Tuning a minibinder against an AMIN domain-containing protein

The target, an AMIN domain-containing protein from the Bacteroidota/Chlorobiota group: MTISAPWRHSWFHSVVALALWASTVGLAGCSGPASALRGGVADILMEEATNGLLIRLVGAGGNRESVSVIRSPRNWLLVTINDADVDLSRIRTLKPAGRVTKVDITLFETAVQVGFRFSEPISSFEIVEDRPRNDLLVSVFLGSQ

The starting binder, 74 residues long: MSEILKELIEIMEEFDESFDAPFNFSEYIPEFLKNGVTEEEIAKILEENKGKPKAAMQQLFKLLAKKQAEQEAQ

Modelled complex:
Amino acid sequence: MTISAPWRHSWFHSVVALALWASTVGLAGCSGPASALRGGVADILMEEATNGLLIRLVGAGGNRESVSVIRSPRNWLLVTINDADVDLSRIRTLKPAGRVTKVDITLFETAVQVGFRFSEPISSFEIVEDRPRNDLLVSVFLGSQ
Amino acid sequence: MSEILKELIEIMEEFDESFDAPFNFSEYIPEFLKNGVTEEEIAKILEENKGKPKAAMQQLFKLLAKKQAEQEAQ
Repeated sequence: MTISAPWRHSWFHSVVALALWASTVGLAGCSGPASALRGGVADILMEEATNGLLIRLVGAGGNRESVSVIRSPRNWLLVTINDADVDLSRIRTLKPAGRVTKVDITLFETAVQVGFRFSEPISSFEIVEDRPRNDLLVSVFLGSQ
Repeated sequence: MSEILKELIEIMEEFDESFDAPFNFSEYIPEFLKNGVTEEEIAKILEENKGKPKAAMQQLFKLLAKKQAEQEAQ
């Protein structure tokens, strides 16, 4: 595929506008409370269930609006975690197991997407908060519909 | 689907084919629509992120998360 238009050849690189120096206080200023309101995902766990899988986003209970879940072709489920701290060292240890045949991690500028490919079709999913543990759960139901 | 949205999708798909990604952008449009992300919202994000398909995708998934949370609150 060829990108032929000049405006379509834009780089994805962020351009840091140094004119922001007046608005950017030193490291102490950059540690403002707004970033302290970000939740985080410390780990992602797969827990097998009779009719599917339970995906646990550890520590993400207050971040429901930061997480999207979508089915994609060929039995993939994509879990995207936006604008939140994600412990990549832990997430990268995820391996296929059971009815999950492949796990992919895609990095965006401020988001992490974890894809789960299943050995059979995904009939439905639910996103549920586990408030006592401060986790988010993605309950995935497998099987033909 | 509007003609403007179709053109923006074609631009994104040409770029997507240059990535080693597990999906084509056009395959996700129906799923975005099912979850309340409108054609107008998709077109706006694509227009705002011309030439930056990965940034556009991130913005779309961010909007998706908001829409899903809103639907559950109802």

The site is mostly beta strand, including target Ser68, Ile70, Leu78 and Thr80, bordered by Arg64 on a helix and by loops carrying Arg74, Asp83 and Phe108. The binder meets it with helices 2 and 4. All structures and binding outcomes here are predictions from modeling, and none is measured. Each design is compared with its parent, the best design up to that point.

1. The E31Y, K52M, P53A variant is predicted to lose affinity for the target. On helix 2, binder Glu31 touches target Ile70, and the larger tyrosine also reaches Arg71, Ser72 and Pro73. Meanwhile binder Gln58 loses its packing and backbone hydrogen bond with target Thr110. That loss, or removing an acid near target Arg71, may outweigh the added surface. Positions 52 and 53 make no steady contact but could affect the start of helix 4.

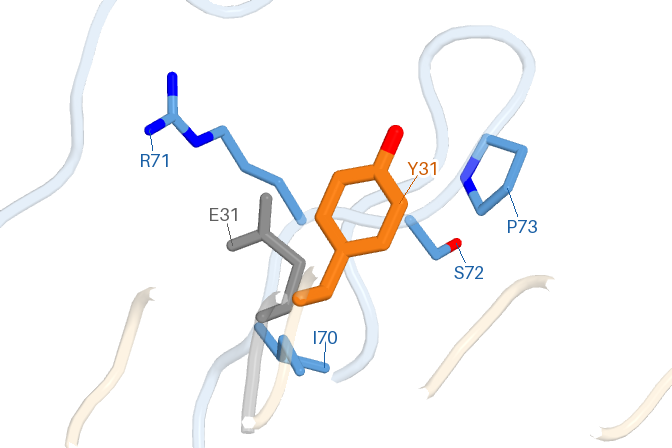
E31Y beside target Ile70, Arg71, Ser72 and Pro73, with the old side chain gray, the new one orange and target residues blue. Each close-up shows one of several predicted models, with close polar atoms joined by dashes; the discussion ignores those that don't recur across predictions.

2. With E14Y and E27D, predicted affinity stays about level with the parent. Position 14, on helix 1, is off the interface. Binder Glu27, on helix 2, lies against target Pro73 and forms a salt bridge with Arg74, and the shorter aspartate holds neither. The pose shifts and binder Phe23 finds target Trp76, which may compensate. The starting design remains the parent.

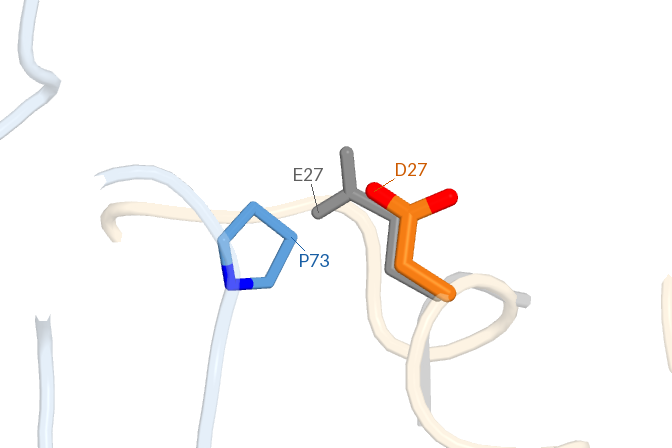
E27D near target Pro73, with the old binder overlaid on the new pose.

3. Here's what I11L and A65P do to this binder: they lower its predicted affinity. Position 11 makes no steady contact. Binder Ala65, on helix 4, fits against target Ser66, Val67 and Ser68, and proline keeps these and adds Glu65. Binder Phe61 gains target Ile70 but loses its backbone hydrogen bond to Ser68, and binder Gln58 leaves target Ala111. Proline lacks the amide hydrogen a helix needs, so local distortion is a plausible cause.

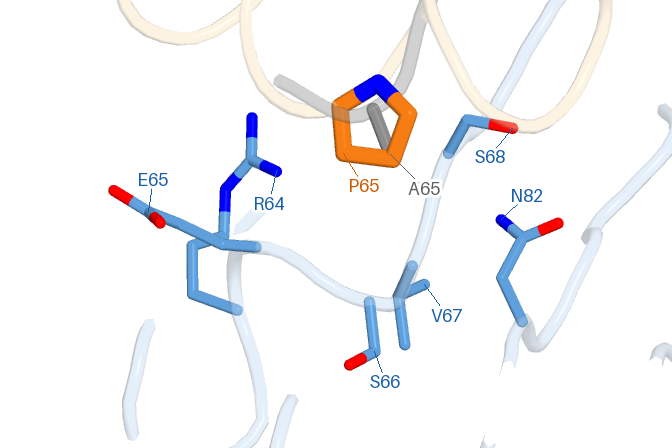
A65P with target Arg64 through Ser68 and Asn82.

4. Between the parent and the I11V, P53V, F61L variant, the parent is the better predicted binder by far. Positions 11 and 53 stay off the target. Binder Phe61, on helix 4, rests on target Thr80 and Phe108. Leucine keeps Phe108 and picks up Ile70, but loses Thr80 and the backbone bond to Ser68. The pose moves, also breaking the salt bridge from binder Lys62 to target Asp83. Leucine may fill this space less well than a flat ring, though it is not tested alone.

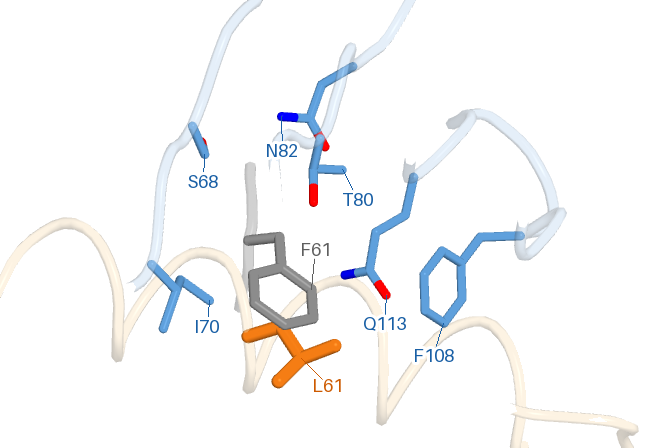
F61L among target Ser68, Ile70, Thr80, Asn82, Phe108 and Gln113.

5. Judged against the parent, S18Q makes essentially no difference to predicted binding. Neither serine nor glutamine at this helix 1 position has a steady target contact, and the substitution is not kept.

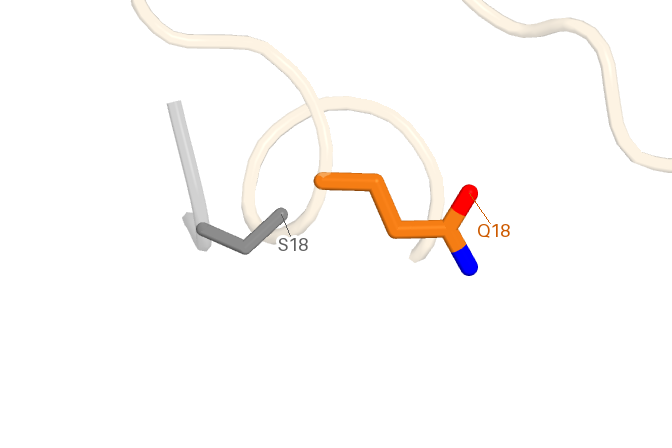
S18Q, with the old binder overlaid on the new pose and no target residue near enough to draw.

6. The F61Y variant is expected to gain affinity. Tyrosine preserves the ring's contacts with target Thr80 and Phe108 and the backbone bond to Ser68, and it also touches and hydrogen bonds to Gln113. The added hydroxyl apparently finds a polar partner without disturbing the packing, enough to offset binder Gln58 losing its bond to the target Thr110 backbone. This becomes the parent.

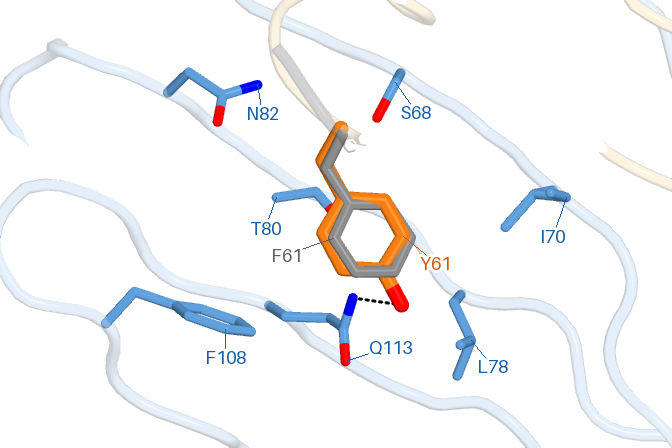
F61Y among target Ser68, Thr80, Phe108, Gln113 and their neighbors, with the old binder overlaid on the new pose.

7. Following E27L, E31Y and Y61H, predicted affinity falls sharply. The model cannot place this binder reliably, so the new contacts are unknown. In the parent, binder Glu27 and Glu31 pair with target Arg74 and Arg71, and binder Tyr61 bonds to target Gln113. Both charges go and the ring shrinks, so the blame cannot be divided.

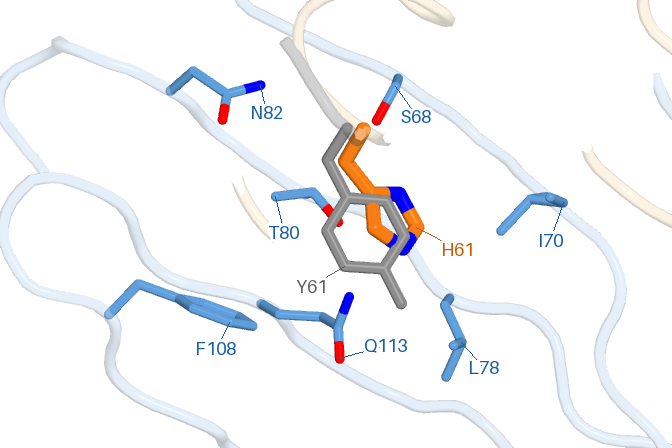
Y61H near target Thr80, Phe108, Gln113 and their neighbors, with the variant overlaid on the parent's pose.

8. As for K54Y with Q68L, the pair greatly lowers predicted affinity. On helix 4, binder Lys54 touches target Phe108 and hydrogen bonds to the Leu107 backbone, while binder Gln68 bonds to the target Val69 backbone. Both bonds vanish as the pose shifts, leaving the tyrosine against target Val15 and the leucine against Ser68. Binder Tyr61 loses its backbone bond too. Exposed backbone groups favor polar partners, a role leucine cannot fill.

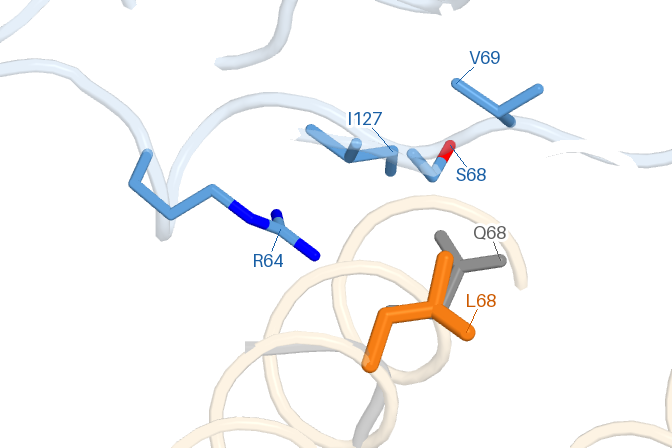
Q68L with target Arg64, Ser68, Val69 and Ile127, the old binder overlaid on the new pose.

9. Of the parent and the Q68R variant, the parent is predicted to bind much better. Arginine only grazes target Arg64 and Val69, and the backbone hydrogen bond is gone. On helix 2, binder Glu27, Tyr28 and Glu31 each lose an interaction as well. A positive charge beside target Arg64 may hurt, but since leucine also drops the bond, the shared lesson is probably that glutamine's amide fits here.

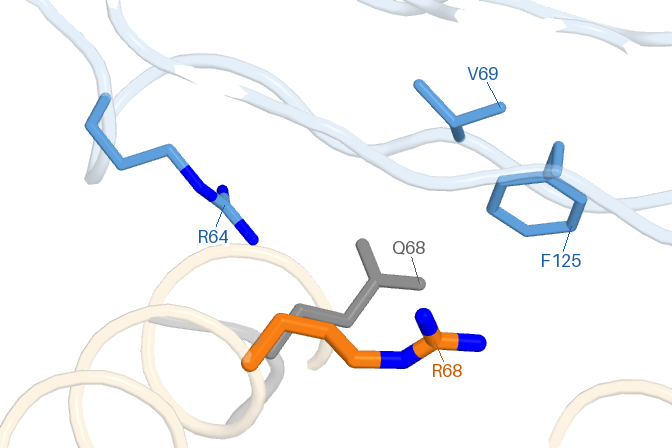
Q68R with target Arg64, Val69 and Phe125, the old binder overlaid on the new pose.

10. Relative to the parent, K62H, A65N and K66N severely diminish predicted binding, and no dependable complex emerges. In the parent's helix 4, Lys62 touches target Asn82 and pairs with Asp83, Ala65 sits against target Val67 and Ser68, and Lys66 just brushes target Glu65. Losing the salt bridge or crowding the alanine's spot could each be responsible.

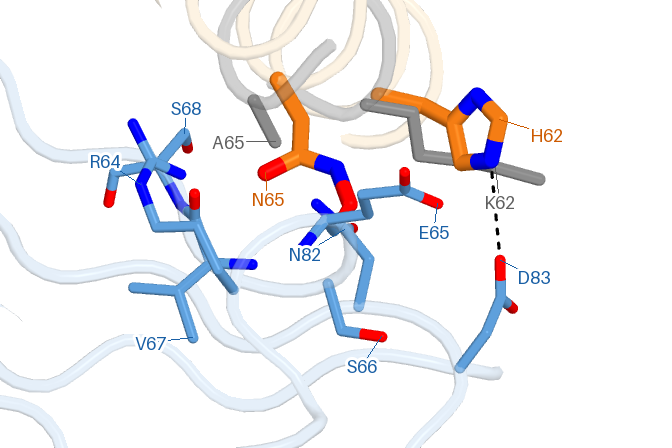
A65N and K62H with target Arg64 through Ser68, Asn82 and Asp83.

11. The N24Y variant is predicted to roughly keep the parent's affinity. Binder Asn24, in the loop before helix 2, has no steady contact. Tyrosine skims target Arg74, and binder Tyr28 gains target Pro73, evidently too little to matter. The parent stays.

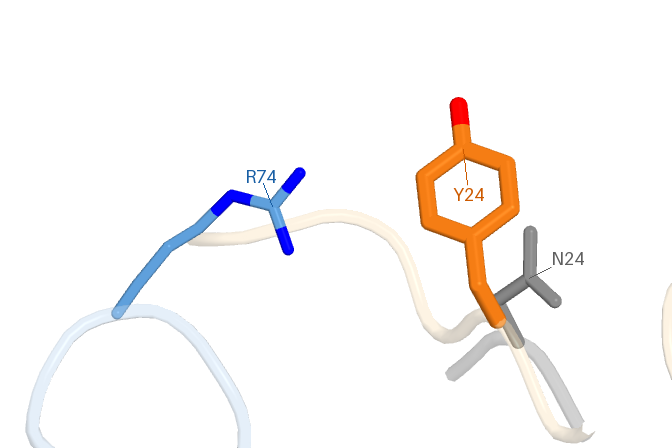
N24Y beside target Arg74.

12. After K54Y and Q58D, modeled affinity decreases steeply. Tyrosine at 54 again loses the bond to target Leu107, this time settling against Thr106. Binder Gln58, on helix 4, touches target Phe108 and Ala111 and bonds to Thr110. Aspartate keeps Phe108 and bonds to the Glu109 backbone, but sits near that residue's negative charge, which is likely unfavorable. The pose shifts, and new contacts, including binder Asp20 pairing with target Lys102, do not make up the difference.

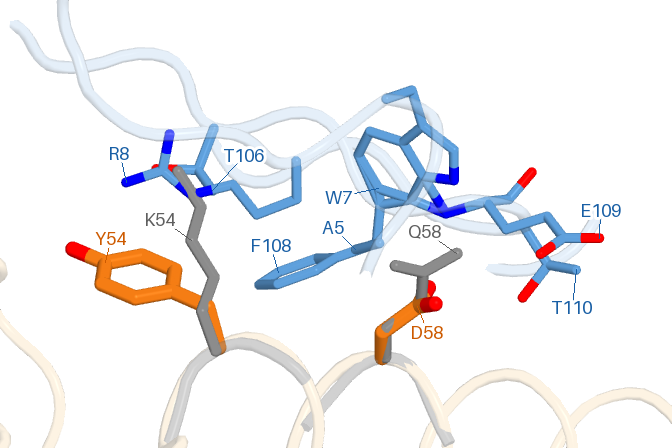
Q58D and K54Y with target Ala5, Trp7, Arg8, Thr106 and Phe108 through Thr110, the old binder overlaid on the new pose.

13. Here's the effect of F19T, N24Y and Y28D: they raise predicted affinity. Loop position 19 stays off the target, and binder Tyr24 only grazes target Ser72 and Arg74. On helix 2, aspartate at 28 keeps tyrosine's contact and hydrogen bond with target Ser72 but gives up Leu78. Binder Phe23 now covers Leu78, and both it and binder Pro22 reach target Asp104. The smaller residue may make room for the loop, and its charge may suit the nearby target arginines. N24Y alone changed little, but F19T and Y28D cannot be separated. All three carry forward.

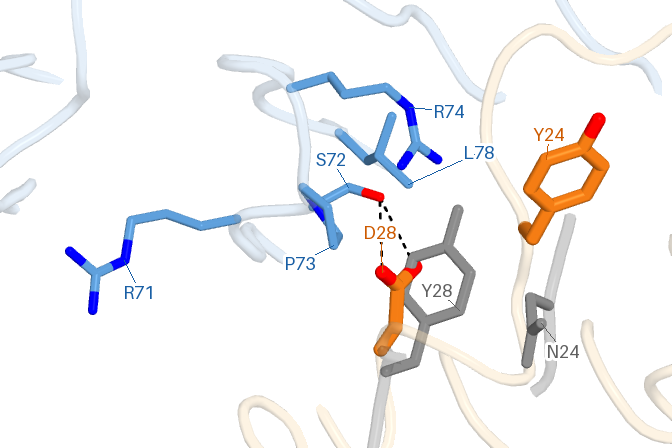
Y28D and N24Y with target Arg71 through Arg74 and Leu78.

14. Set the Q58L, L64Y, A65L variant beside the parent, and the parent is by far the better predicted binder. The variant has no trustworthy placement. Leucine cannot reproduce binder Gln58's hydrogen bonds to target Glu109 and Thr110. Binder Leu64 lies on target Ser68 and Ile70, and binder Ala65 on Val67 and Ser68, so enlarging both may push helix 4 off the strand.

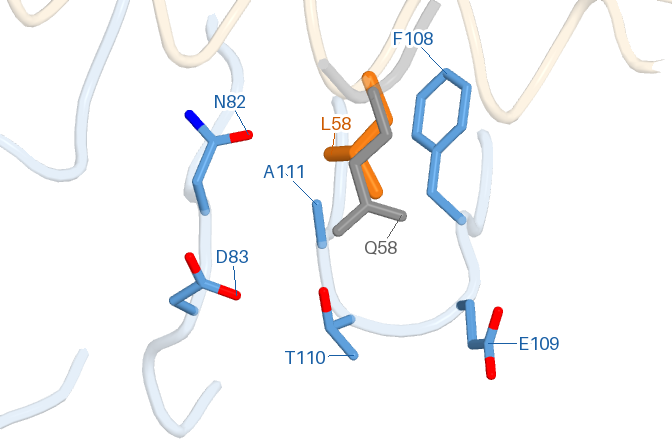
Q58L with target Asn82, Asp83 and Phe108 through Ala111, the variant overlaid on the parent's pose.

15. Compared with the parent, E72D strongly weakens predicted binding. Binder Glu72, near the end of helix 4, forms a salt bridge with target Arg64. The aspartate pairs with Arg71 instead, in a shifted pose where binder Phe23 loses target Trp76, Leu78 and Asp104, despite new contacts elsewhere on its loop. A shorter acid may hold the original arrangement less securely.

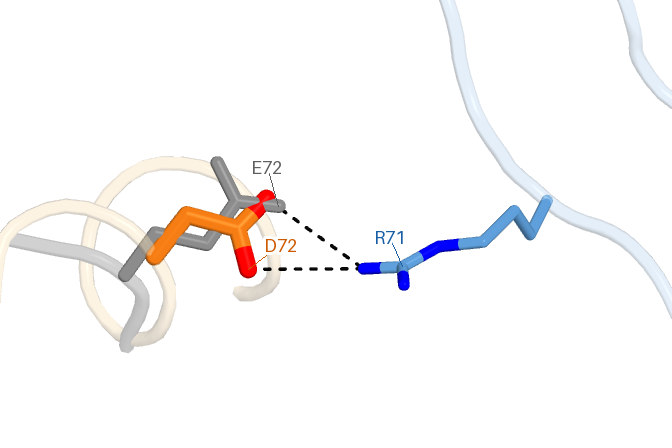
E72D with target Arg71, the old binder overlaid on the new pose.

16. The E27I, D28Y, E72D variant is expected to lose affinity. Isoleucine at 27 keeps target Pro73 but cannot pair with Arg74. Tyrosine at 28 touches target Ile70, Ser72 and Leu78 without the Ser72 hydrogen bond. Binder Pro22 and Phe23 lose target Asp104, and Phe23 loses Trp76, consistent with a large residue at 28 displacing the loop. Binder Asp72 does reach target Arg64 here, so reach alone cannot explain the previous result.

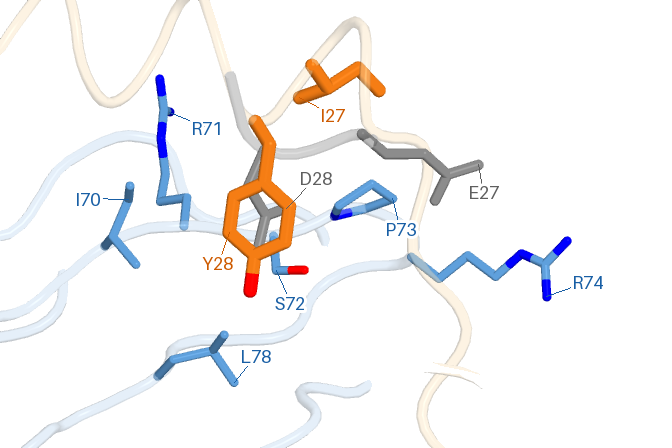
D28Y and E27I with target Ile70 through Arg74 and Leu78.

17. With E27L alone, predicted affinity drops drastically, and the model finds no convincing way to seat the binder. The parent's Glu27 touches target Pro73 and pairs with Arg74, which leucine cannot do. Aspartate was tolerated in an earlier parent without a steady salt bridge, so negative charge here may matter more than that particular pairing.

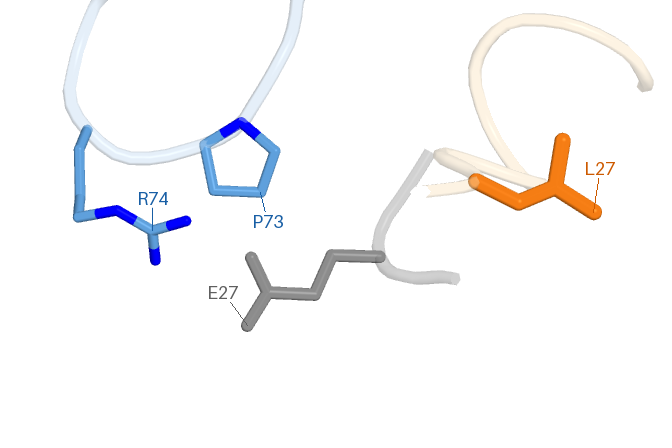
E27L beside target Pro73 and Arg74, with the variant overlaid on the parent's pose.

18. Here's what E10K and K52N do: they raise predicted affinity, and both are kept. Neither position 10 on helix 1 nor position 52 in the loop before helix 4 has a steady target contact, before or after. The contacts do not explain this gain.

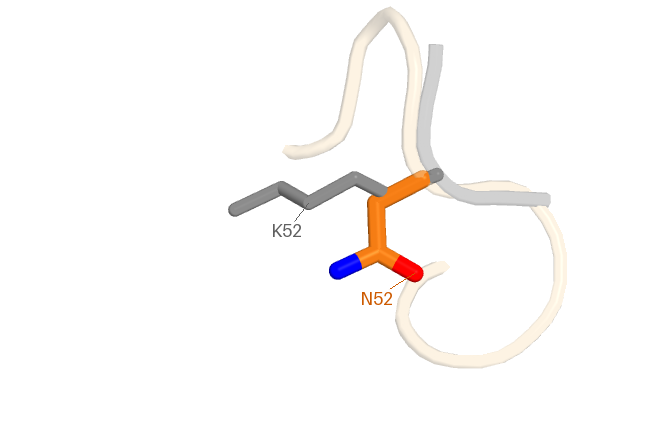
K52N, with no target residue near enough to draw.

The best design overall comes from step 18, carries E10K, F19T, N24Y, Y28D, K52N and F61Y, and is predicted to bind far better than the start, with a confidently modeled interface: MSEILKELIKIMEEFDESTDAPFYFSEDIPEFLKNGVTEEEIAKILEENKGNPKAAMQQLYKLLAKKQAEQEAQ

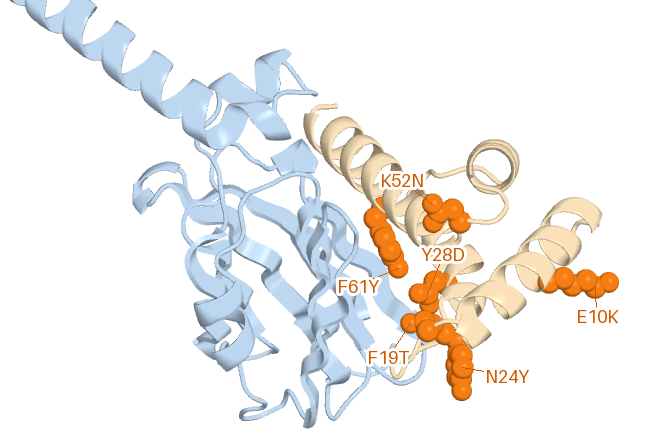
The final complex, with the target pale blue, the binder pale orange and side chains that differ from the start as orange spheres.

On binder helix 4, the predictions favor tyrosine at 61, resting on target Thr80 and Phe108 and bonding to Gln113. This is the only gain traced to a single substitution. Around it they favor the binder's Lys54, Gln58 and Gln68 as partners for the target backbone, Lys62 and Glu72 for target Asp83 and Arg64, and Leu64 and a small Ala65 against the strand. Of these, only positions 68 and 72 are tested individually.

On binder helix 2, they favor acids at 27, 28 and 31, facing target Arg71 through Arg74, with binder Pro22 and Phe23 free to lie against target Trp76 and Asp104, and Phe23 against Leu78. They disfavor hydrophobic replacements for those acids or the backbone-bonding residues, proline or extra bulk at 65, aspartate at 58 or 72, and arginine at 68.